Biochemist: The target is a nitrogen fixation protein from Alphaproteobacteria: MTGKLCPSAQPDMAGAQVLGVHRPGQDVAYVAGTVPVTDAVLAATGDVPPTLVYRFAAPCAEKRCGHFDGERCQLATRIAAKLSPVETRLPACAIRKTCRWHGQEGSAACLRCPQVTTTITEENDPLRDVAFAAE

The starting binder is a nanobody, numbered sequentially along its chain: QVQLQESGGGLVQAGGSLRLSCAASAANFKYLTMGWYRQAPGKERAAAALATYNGYTFAADSVKGRFTISRDNAKNTVYLQMNSLKPEDTAVYYCAAFRGLGGEWGYWGQGTQVTVSS

In silico complex, binder last:
Amino acid sequence: MTGKLCPSAQPDMAGAQVLGVHRPGQDVAYVAGTVPVTDAVLAATGDVPPTLVYRFAAPCAEKRCGHFDGERCQLATRIAAKLSPVETRLPACAIRKTCRWHGQEGSAACLRCPQVTTTITEENDPLRDVAFAAE
Amino acid sequence: QVQLQESGGGLVQAGGSLRLSCAASAANFKYLTMGWYRQAPGKERAAAALATYNGYTFAADSVKGRFTISRDNAKNTVYLQMNSLKPEDTAVYYCAAFRGLGGEWGYWGQGTQVTVSS
Repeated sequence: MTGKLCPSAQPDMAGAQVLGVHRPGQDVAYVAGTVPVTDAVLAATGDVPPTLVYRFAAPCAEKRCGHFDGERCQLATRIAAKLSPVETRLPACAIRKTCRWHGQEGSAACLRCPQVTTTITEENDPLRDVAFAAE
Repeated sequence: QVQLQESGGGLVQAGGSLRLSCAASAANFKYLTMGWYRQAPGKERAAAALATYNGYTFAADSVKGRFTISRDNAKNTVYLQMNSLKPEDTAVYYCAAFRGLGGEWGYWGQGTQVTVSS
């Protein structure tokens, strides 16, 4: 499969893999290599959404995703434009060569990516404006 | 999958109030981020209010203080209380549900028209 990967996916998407591990409010720690999504991985999250504990990657859903405008991922655009970097060097990342965000925004996405949580849980979360295109 | 149905739209005079409801058919409603988007004529659909799965809420600056989103996880329902309505609030209002920031983005209702006359 040579399609582009989304680095903020859901564990039940086709081709999903574990990209990293984090606690709520903390930057993601990327795993090395390919780590499959298993029942044991999902059971470890208890009674919270799995995306609070893990960051997942999966093939970009393209037209099934409202962020994808037919050519570009607008989430990646807003991440690069609106978030401050949290890294000074590119973190090790198992999916970079095929990542939608990296392919589109280059290192600007990667230096900002570790701060992204797929599930928003805080009242004043800076990811709100990135994700939801508020008025 | 998630199916959403809005109700409560209609015609209201400026300064009035409406309450929108959205009934969801979803196995894991409590894990979804729920939202109300709106689309005025000639504009793009944009978020007016959001409620996170764990109960925090956000409102766009244009409606802050006037619109309040709430959710009832036992009833799989989300509400938008709209007070002090203005003609510029005229739009189609959509209930939306999101599993997260990325991936397969969002589920949408059919929309309900709100018209605010002066």

Structural biologist: All the structures and outcomes here are computed predictions, untested by experiment.

Biochemist: In the binder, CDR2's Asn54 hydrogen-bonds to the backbone of target Thr121, and CDR3's Gly100 grazes target Gln10 and Thr118. Would changing asparagine 54 to serine and glycine 100 to alanine leave binding unaffected?

Structural biologist: No, predicted binding drops sharply, with no reliable placement on the target. Position 100 may lack room for a methyl group, but the two changes can't be separated here.

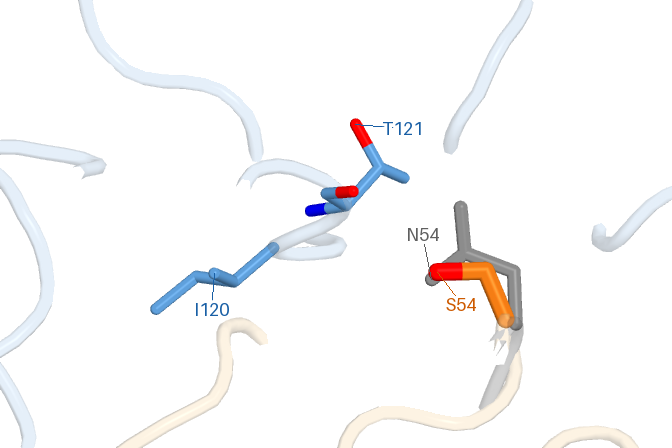
Asparagine 54 to serine, overlaid on the earlier pose near Ile120 and Thr121, with the old side chain gray, the new one orange and target residues blue. Each close-up shows one of several predicted models, with close polar atoms joined by dashes; some don't hold up in repeat predictions, and the text doesn't count them.

Biochemist: CDR1's Thr33 brushes target Phe132, and CDR3's Gly102 brushes target Ser8, His67 and Leu75. Explain what threonine 33 to isoleucine with glycine 102 to asparagine does.

Structural biologist: The pair impairs predicted binding and leaves the pose uncertain. Both add bulk, and losing glycine restricts the loop's backbone, so either could be responsible.

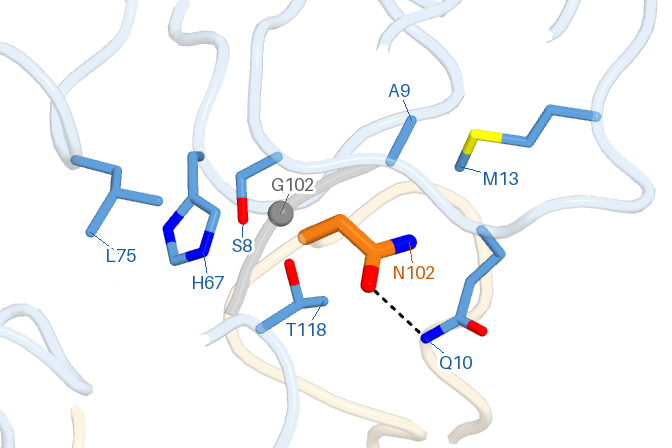
Glycine 102 to asparagine, near target Ser8, His67 and Leu75.

Biochemist: CDR3's Glu104 lies against target Met13 and forms a salt bridge with target Arg64. How does binding shift, if at all, with glutamate 104 to arginine?

Structural biologist: Steeply downward in the prediction, and no dependable pose emerges. Reversing the charge probably turns attraction to Arg64 into repulsion.

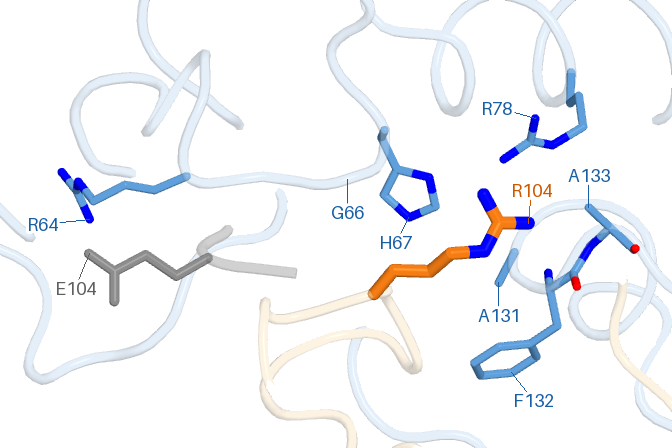
Glutamate 104 to arginine, overlaid on the earlier pose near target Arg64, Gly66 and His67.

Biochemist: Binder Asn54 holds target Thr121, while CDR3's Phe98 rests on target Phe132. Should asparagine 54 to serine with phenylalanine 98 to isoleucine go into affinity maturation?

Structural biologist: No, the pair seems to undermine modelled binding. Ser54 keeps the hydrogen bond, though not the packing, and Ile98 finds no stable partner. Binder Ala47, in the framework, also loses target Ala134 and Glu135. Losing the aromatic pairing is a plausible contributor.

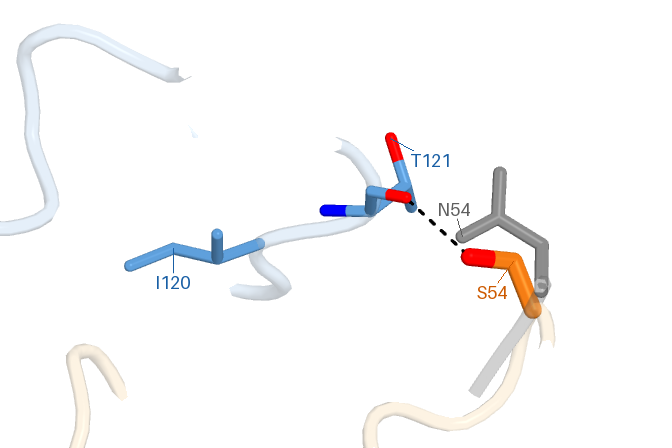
Asparagine 54 to serine, beside target Ile120 and Thr121.

Biochemist: CDR2's Tyr53 covers target Pro49, Leu52, Thr119 and Thr121. CDR3's Trp105 spans target Cys65, Gly66, His67, Ala131 and Phe132. What do tyrosine 53 to leucine and tryptophan 105 to phenylalanine do to affinity?

Structural biologist: They lower predicted affinity. Leu53 retains only Pro49 and Thr119, while Phe105 moves over to target Met13 and Arg64. New contacts elsewhere, including binder Thr33 against Phe132, apparently can't replace what the larger rings covered.

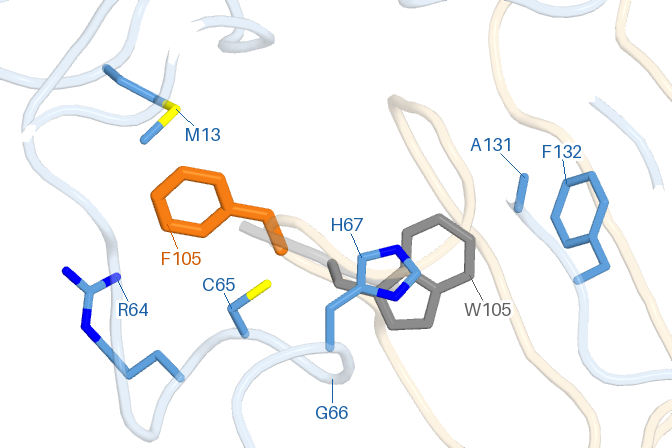
Tryptophan 105 to phenylalanine, with target Met13, Arg64, His67 and Phe132.

Biochemist: CDR3's Leu101 hydrogen-bonds through its backbone to target His67 and Thr118, and nestles against target Thr118, Ile120, Leu127 and Ala131. Is leucine 101 to isoleucine an improvement?

Structural biologist: Yes, a predicted improvement, so it becomes the best design so far. Ile101 keeps both hydrogen bonds and trades Leu127 for target Leu75 and Phe132, although binder Trp105 loses target Cys65. Branching nearer the backbone probably fits this hydrophobic pocket better.

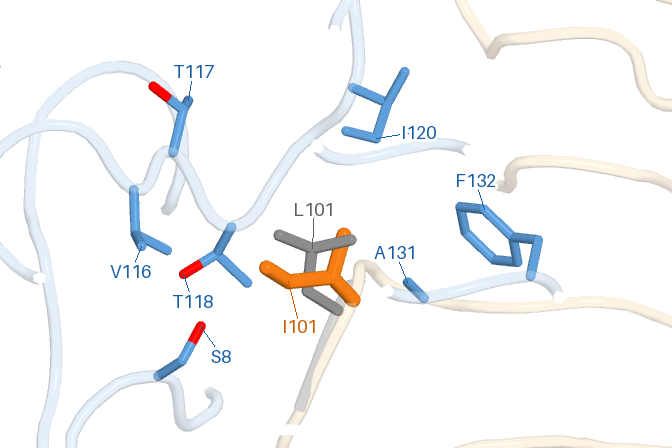
Leucine 101 to isoleucine, among target Thr118, Ile120, Ala131 and Phe132.

Biochemist: With Ile101 carried forward, CDR3's Gly103 pairs backbones with target Ser8. Binder Trp105 hydrogen-bonds to target Gly66 and His67, and leans on both and on Phe132. Would glycine 103 to tyrosine with tryptophan 105 to tyrosine leave binding unaffected?

Structural biologist: No, computed binding falls heavily. Tyr103 reaches target Cys6, Ala9, Met13, Cys60 and Ala61 but gives up the Ser8 bond, and Tyr105 keeps just its backbone bond to Gly66. The added surface seems a poor exchange for the loop's original fit.

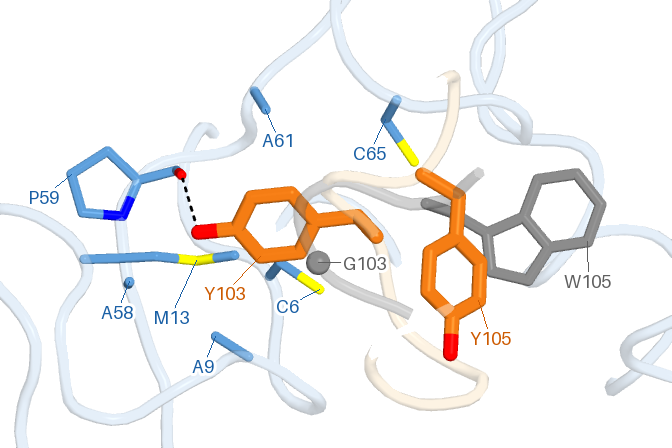
Glycine 103 to tyrosine and tryptophan 105 to tyrosine, near target Cys6, Ala9, Met13 and Ala61.

Biochemist: In CDR2, Leu50 touches target Phe132, and Tyr56 lies along target Thr121, Glu122 and Glu123. Explain the effect of leucine 50 to tryptophan with tyrosine 56 to alanine.

Structural biologist: They severely impair predicted binding. Trp50 still meets Phe132, but binder Trp105 loses both that contact and its Gly66 backbone bond, and Ala56 no longer reaches Thr121. Crowding around Phe132 and the missing ring at 56 could each contribute.

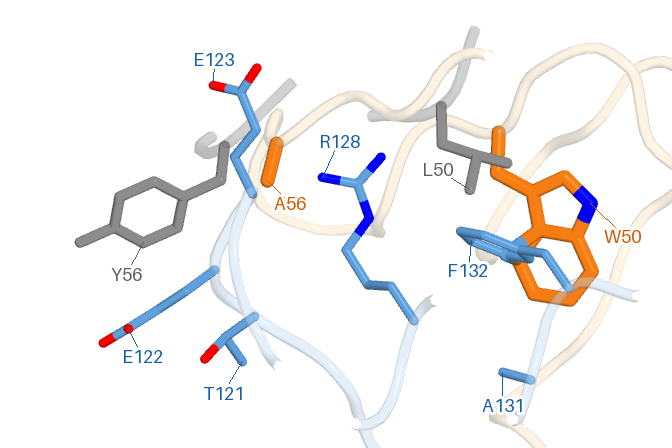
Tyrosine 56 to alanine and leucine 50 to tryptophan, with target Thr121, Glu122, Glu123 and Phe132.

Biochemist: Binder Tyr56 runs along that same target stretch, and binder Glu104 engages target Met13 and Arg64. How does binding shift with tyrosine 56 to valine and glutamate 104 to glycine?

Structural biologist: Far downward, as modelled. Val56 keeps Glu122 and Glu123, Gly104 only skims the surface, and CDR1's Tyr31 slips off target Asp47 and Val48. The missing salt bridge is a likely cost, consistent with the charge reversal, though valine may share responsibility.

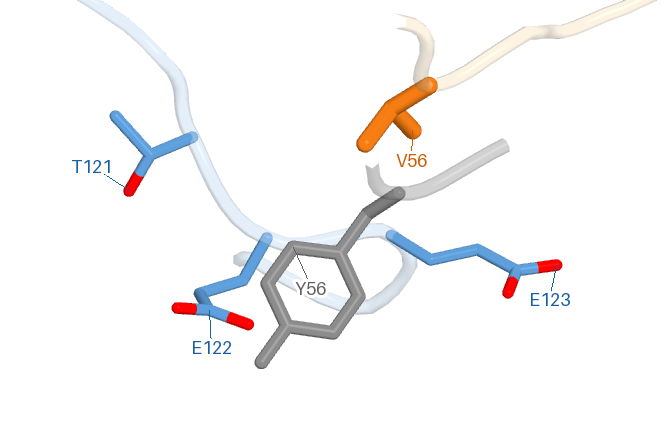
Tyrosine 56 to valine, beside target Thr121, Glu122 and Glu123.

Biochemist: Binder Phe98 sits against target Phe132. Should phenylalanine 98 to tryptophan go into affinity maturation?

Structural biologist: No, it is expected to undermine binding badly. Trp98 still touches Phe132, but binder Gly103 loses target Ser8, Glu104 loses target Met13 and its salt bridge, and Trp105 picks up target Arg64. The bigger ring appears to displace the rest of CDR3.

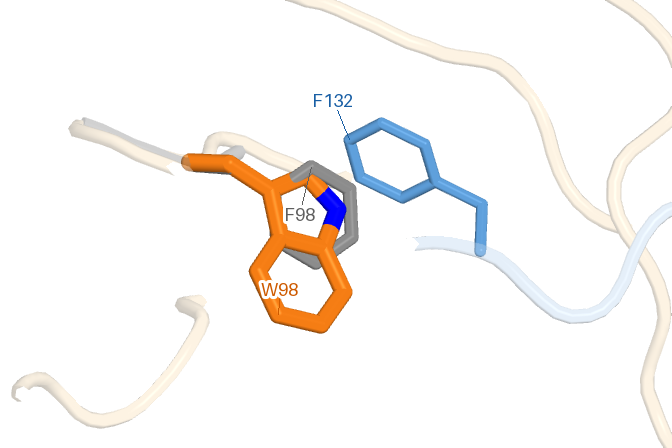
Phenylalanine 98 to tryptophan, against target Phe132.

Biochemist: Binder Ile101 fills the pocket of target Leu75, Thr118, Ile120, Ala131 and Phe132. What does isoleucine 101 to threonine do to affinity?

Structural biologist: It lowers computed affinity. Thr101 keeps its backbone bonds and adds a hydrogen bond to the backbone of target Thr117, but packs only against Ile120 and Ala131. Threonine branches as isoleucine does, so the pocket probably needs nonpolar character too.

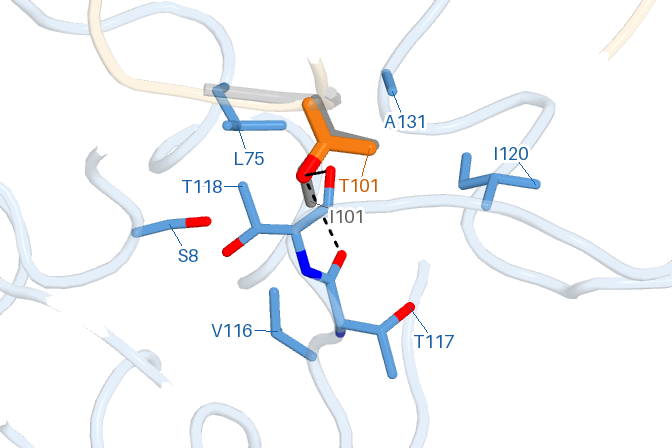
Isoleucine 101 to threonine, among target Leu75, Thr117, Ile120 and Ala131.

Biochemist: Binder Tyr53 now contacts target Pro49, Thr119 and Thr121, while CDR3's Arg99 holds target Gln10 and forms a salt bridge with Asp12. Does tyrosine 53 to histidine with arginine 99 to asparagine improve on the best design so far?

Structural biologist: No, the prediction is a long step backward. His53 retains only Pro49, and Asn99 keeps Gln10 but loses Asp12. Reduced packing and the missing charge may both matter.

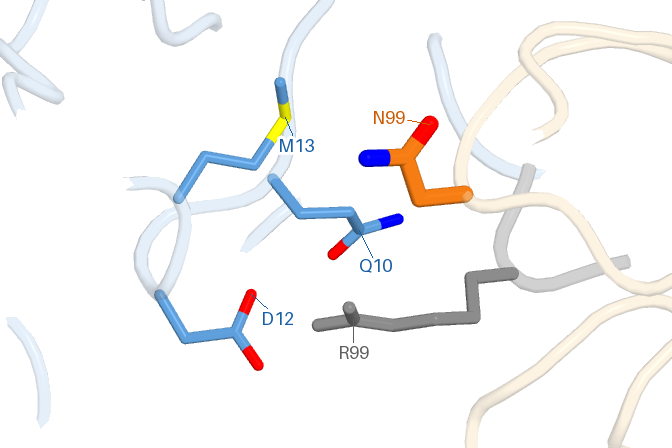
Arginine 99 to asparagine, near target Gln10, Asp12 and Met13.

Biochemist: Binder Gly100 lightly touches target Gln10, Thr118 and Phe132. Is it true that glycine 100 to arginine would leave binding unaffected?

Structural biologist: No, predicted binding plunges, without a credible pose. As the earlier variant containing alanine hinted, this position may need glycine's small size or backbone freedom.

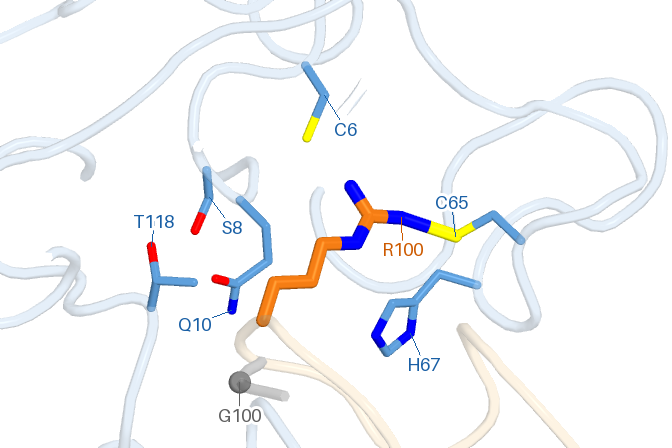
Glycine 100 to arginine, near target Ser8, Gln10, His67 and Thr118.

Biochemist: Return to binder Phe98 and its partner, target Phe132. Explain what phenylalanine 98 to methionine does.

Structural biologist: It greatly impairs modelled binding. Met98 still touches Phe132, and binder Trp105 loses its backbone bond to target Gly66, which hardly explains so large a drop. Taken with isoleucine and tryptophan, this suggests phenylalanine's particular shape supports the loop.

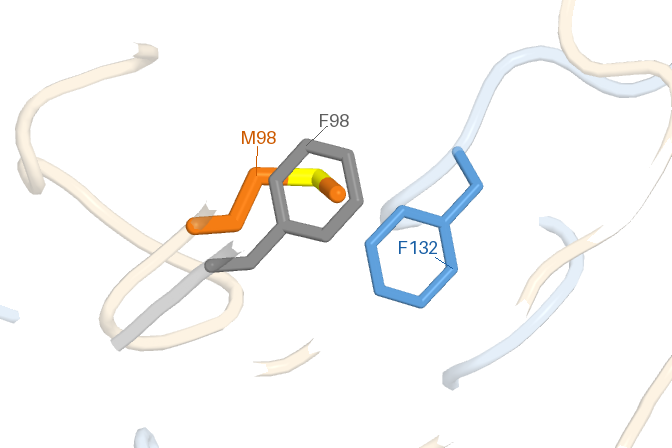
Phenylalanine 98 to methionine, against target Phe132.

Biochemist: Binder Tyr56 borders target Thr121 through Glu123, and binder Trp105 engages target Gly66, His67 and Phe132. How does binding shift with tyrosine 56 to phenylalanine and tryptophan 105 to valine?

Structural biologist: Strongly downward in the prediction, with no trustworthy pose. I suspect valine, which removes a whole indole where phenylalanine removes only a hydroxyl, but this variant doesn't isolate it.

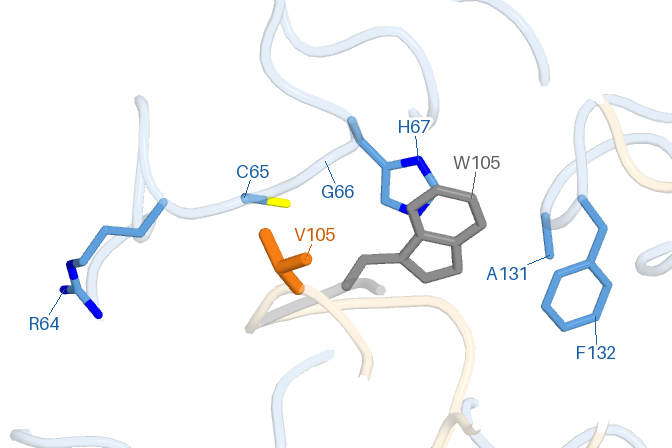
Tryptophan 105 to valine, near target Gly66, His67 and Phe132.

Biochemist: Binder Tyr56 has those same neighbors, and binder Ile101 occupies the pocket by target Thr118 and Ile120. Should tyrosine 56 to phenylalanine with isoleucine 101 to valine go into affinity maturation?

Structural biologist: Yes, the pair seems to boost predicted binding, and both changes are kept. Phe56 holds Glu122 and Glu123 without Thr121. Val101 loses target Leu75 but keeps its other contacts, while binder Thr33 and framework Tyr37 now pack against target Phe132. The binder may settle more closely there, though neither change can take sole credit. Phe56 is evidently tolerated, which points further toward Val105 in the previous variant.

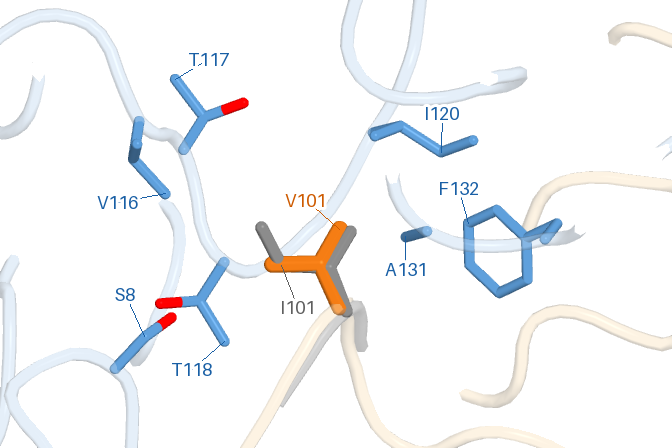
Isoleucine 101 to valine, among target Thr118, Ile120, Ala131 and Phe132.

Biochemist: Which design is best overall?

Structural biologist: That one, differing from the start by tyrosine 56 to phenylalanine and leucine 101 to valine. It is predicted to bind far better than the start, with moderate confidence in the interface. Its sequence is: QVQLQESGGGLVQAGGSLRLSCAASAANFKYLTMGWYRQAPGKERAAAALATYNGFTFAADSVKGRFTISRDNAKNTVYLQMNSLKPEDTAVYYCAAFRGVGGEWGYWGQGTQVTVSS

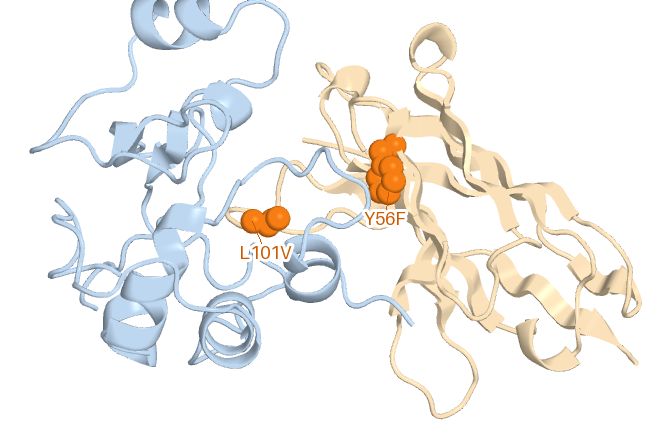
The whole final complex, with the target pale blue, the binder pale orange and side chains differing from the start as orange spheres.

Biochemist: What does this target want from a binder?

Structural biologist: The predictions favor a nonpolar side chain branched near the backbone at binder position 101, isoleucine or valine, with backbone bonds to target His67 and Thr118. They favor surrounding target Phe132 with the binder's Phe98, Leu50 and Trp105, and keeping binder Glu104 opposite target Arg64. With less certainty, because these changes came in pairs, they favor binder Arg99 opposite target Asp12, and tyrosine at 53, asparagine at 54 and an aromatic ring at 56 along target Thr119 through Glu123. Framework Arg38, Ala47 and Ser62 hold the target's tail, but were never varied.

The predictions discourage a polar residue at 101, a positive charge at 104, and larger or nonaromatic replacements for Phe98. Every variant that shrinks Trp105 or replaces a glycine at 100, 102 or 103 also fares worse, usually alongside another change, so CDR3's shape seems worth preserving.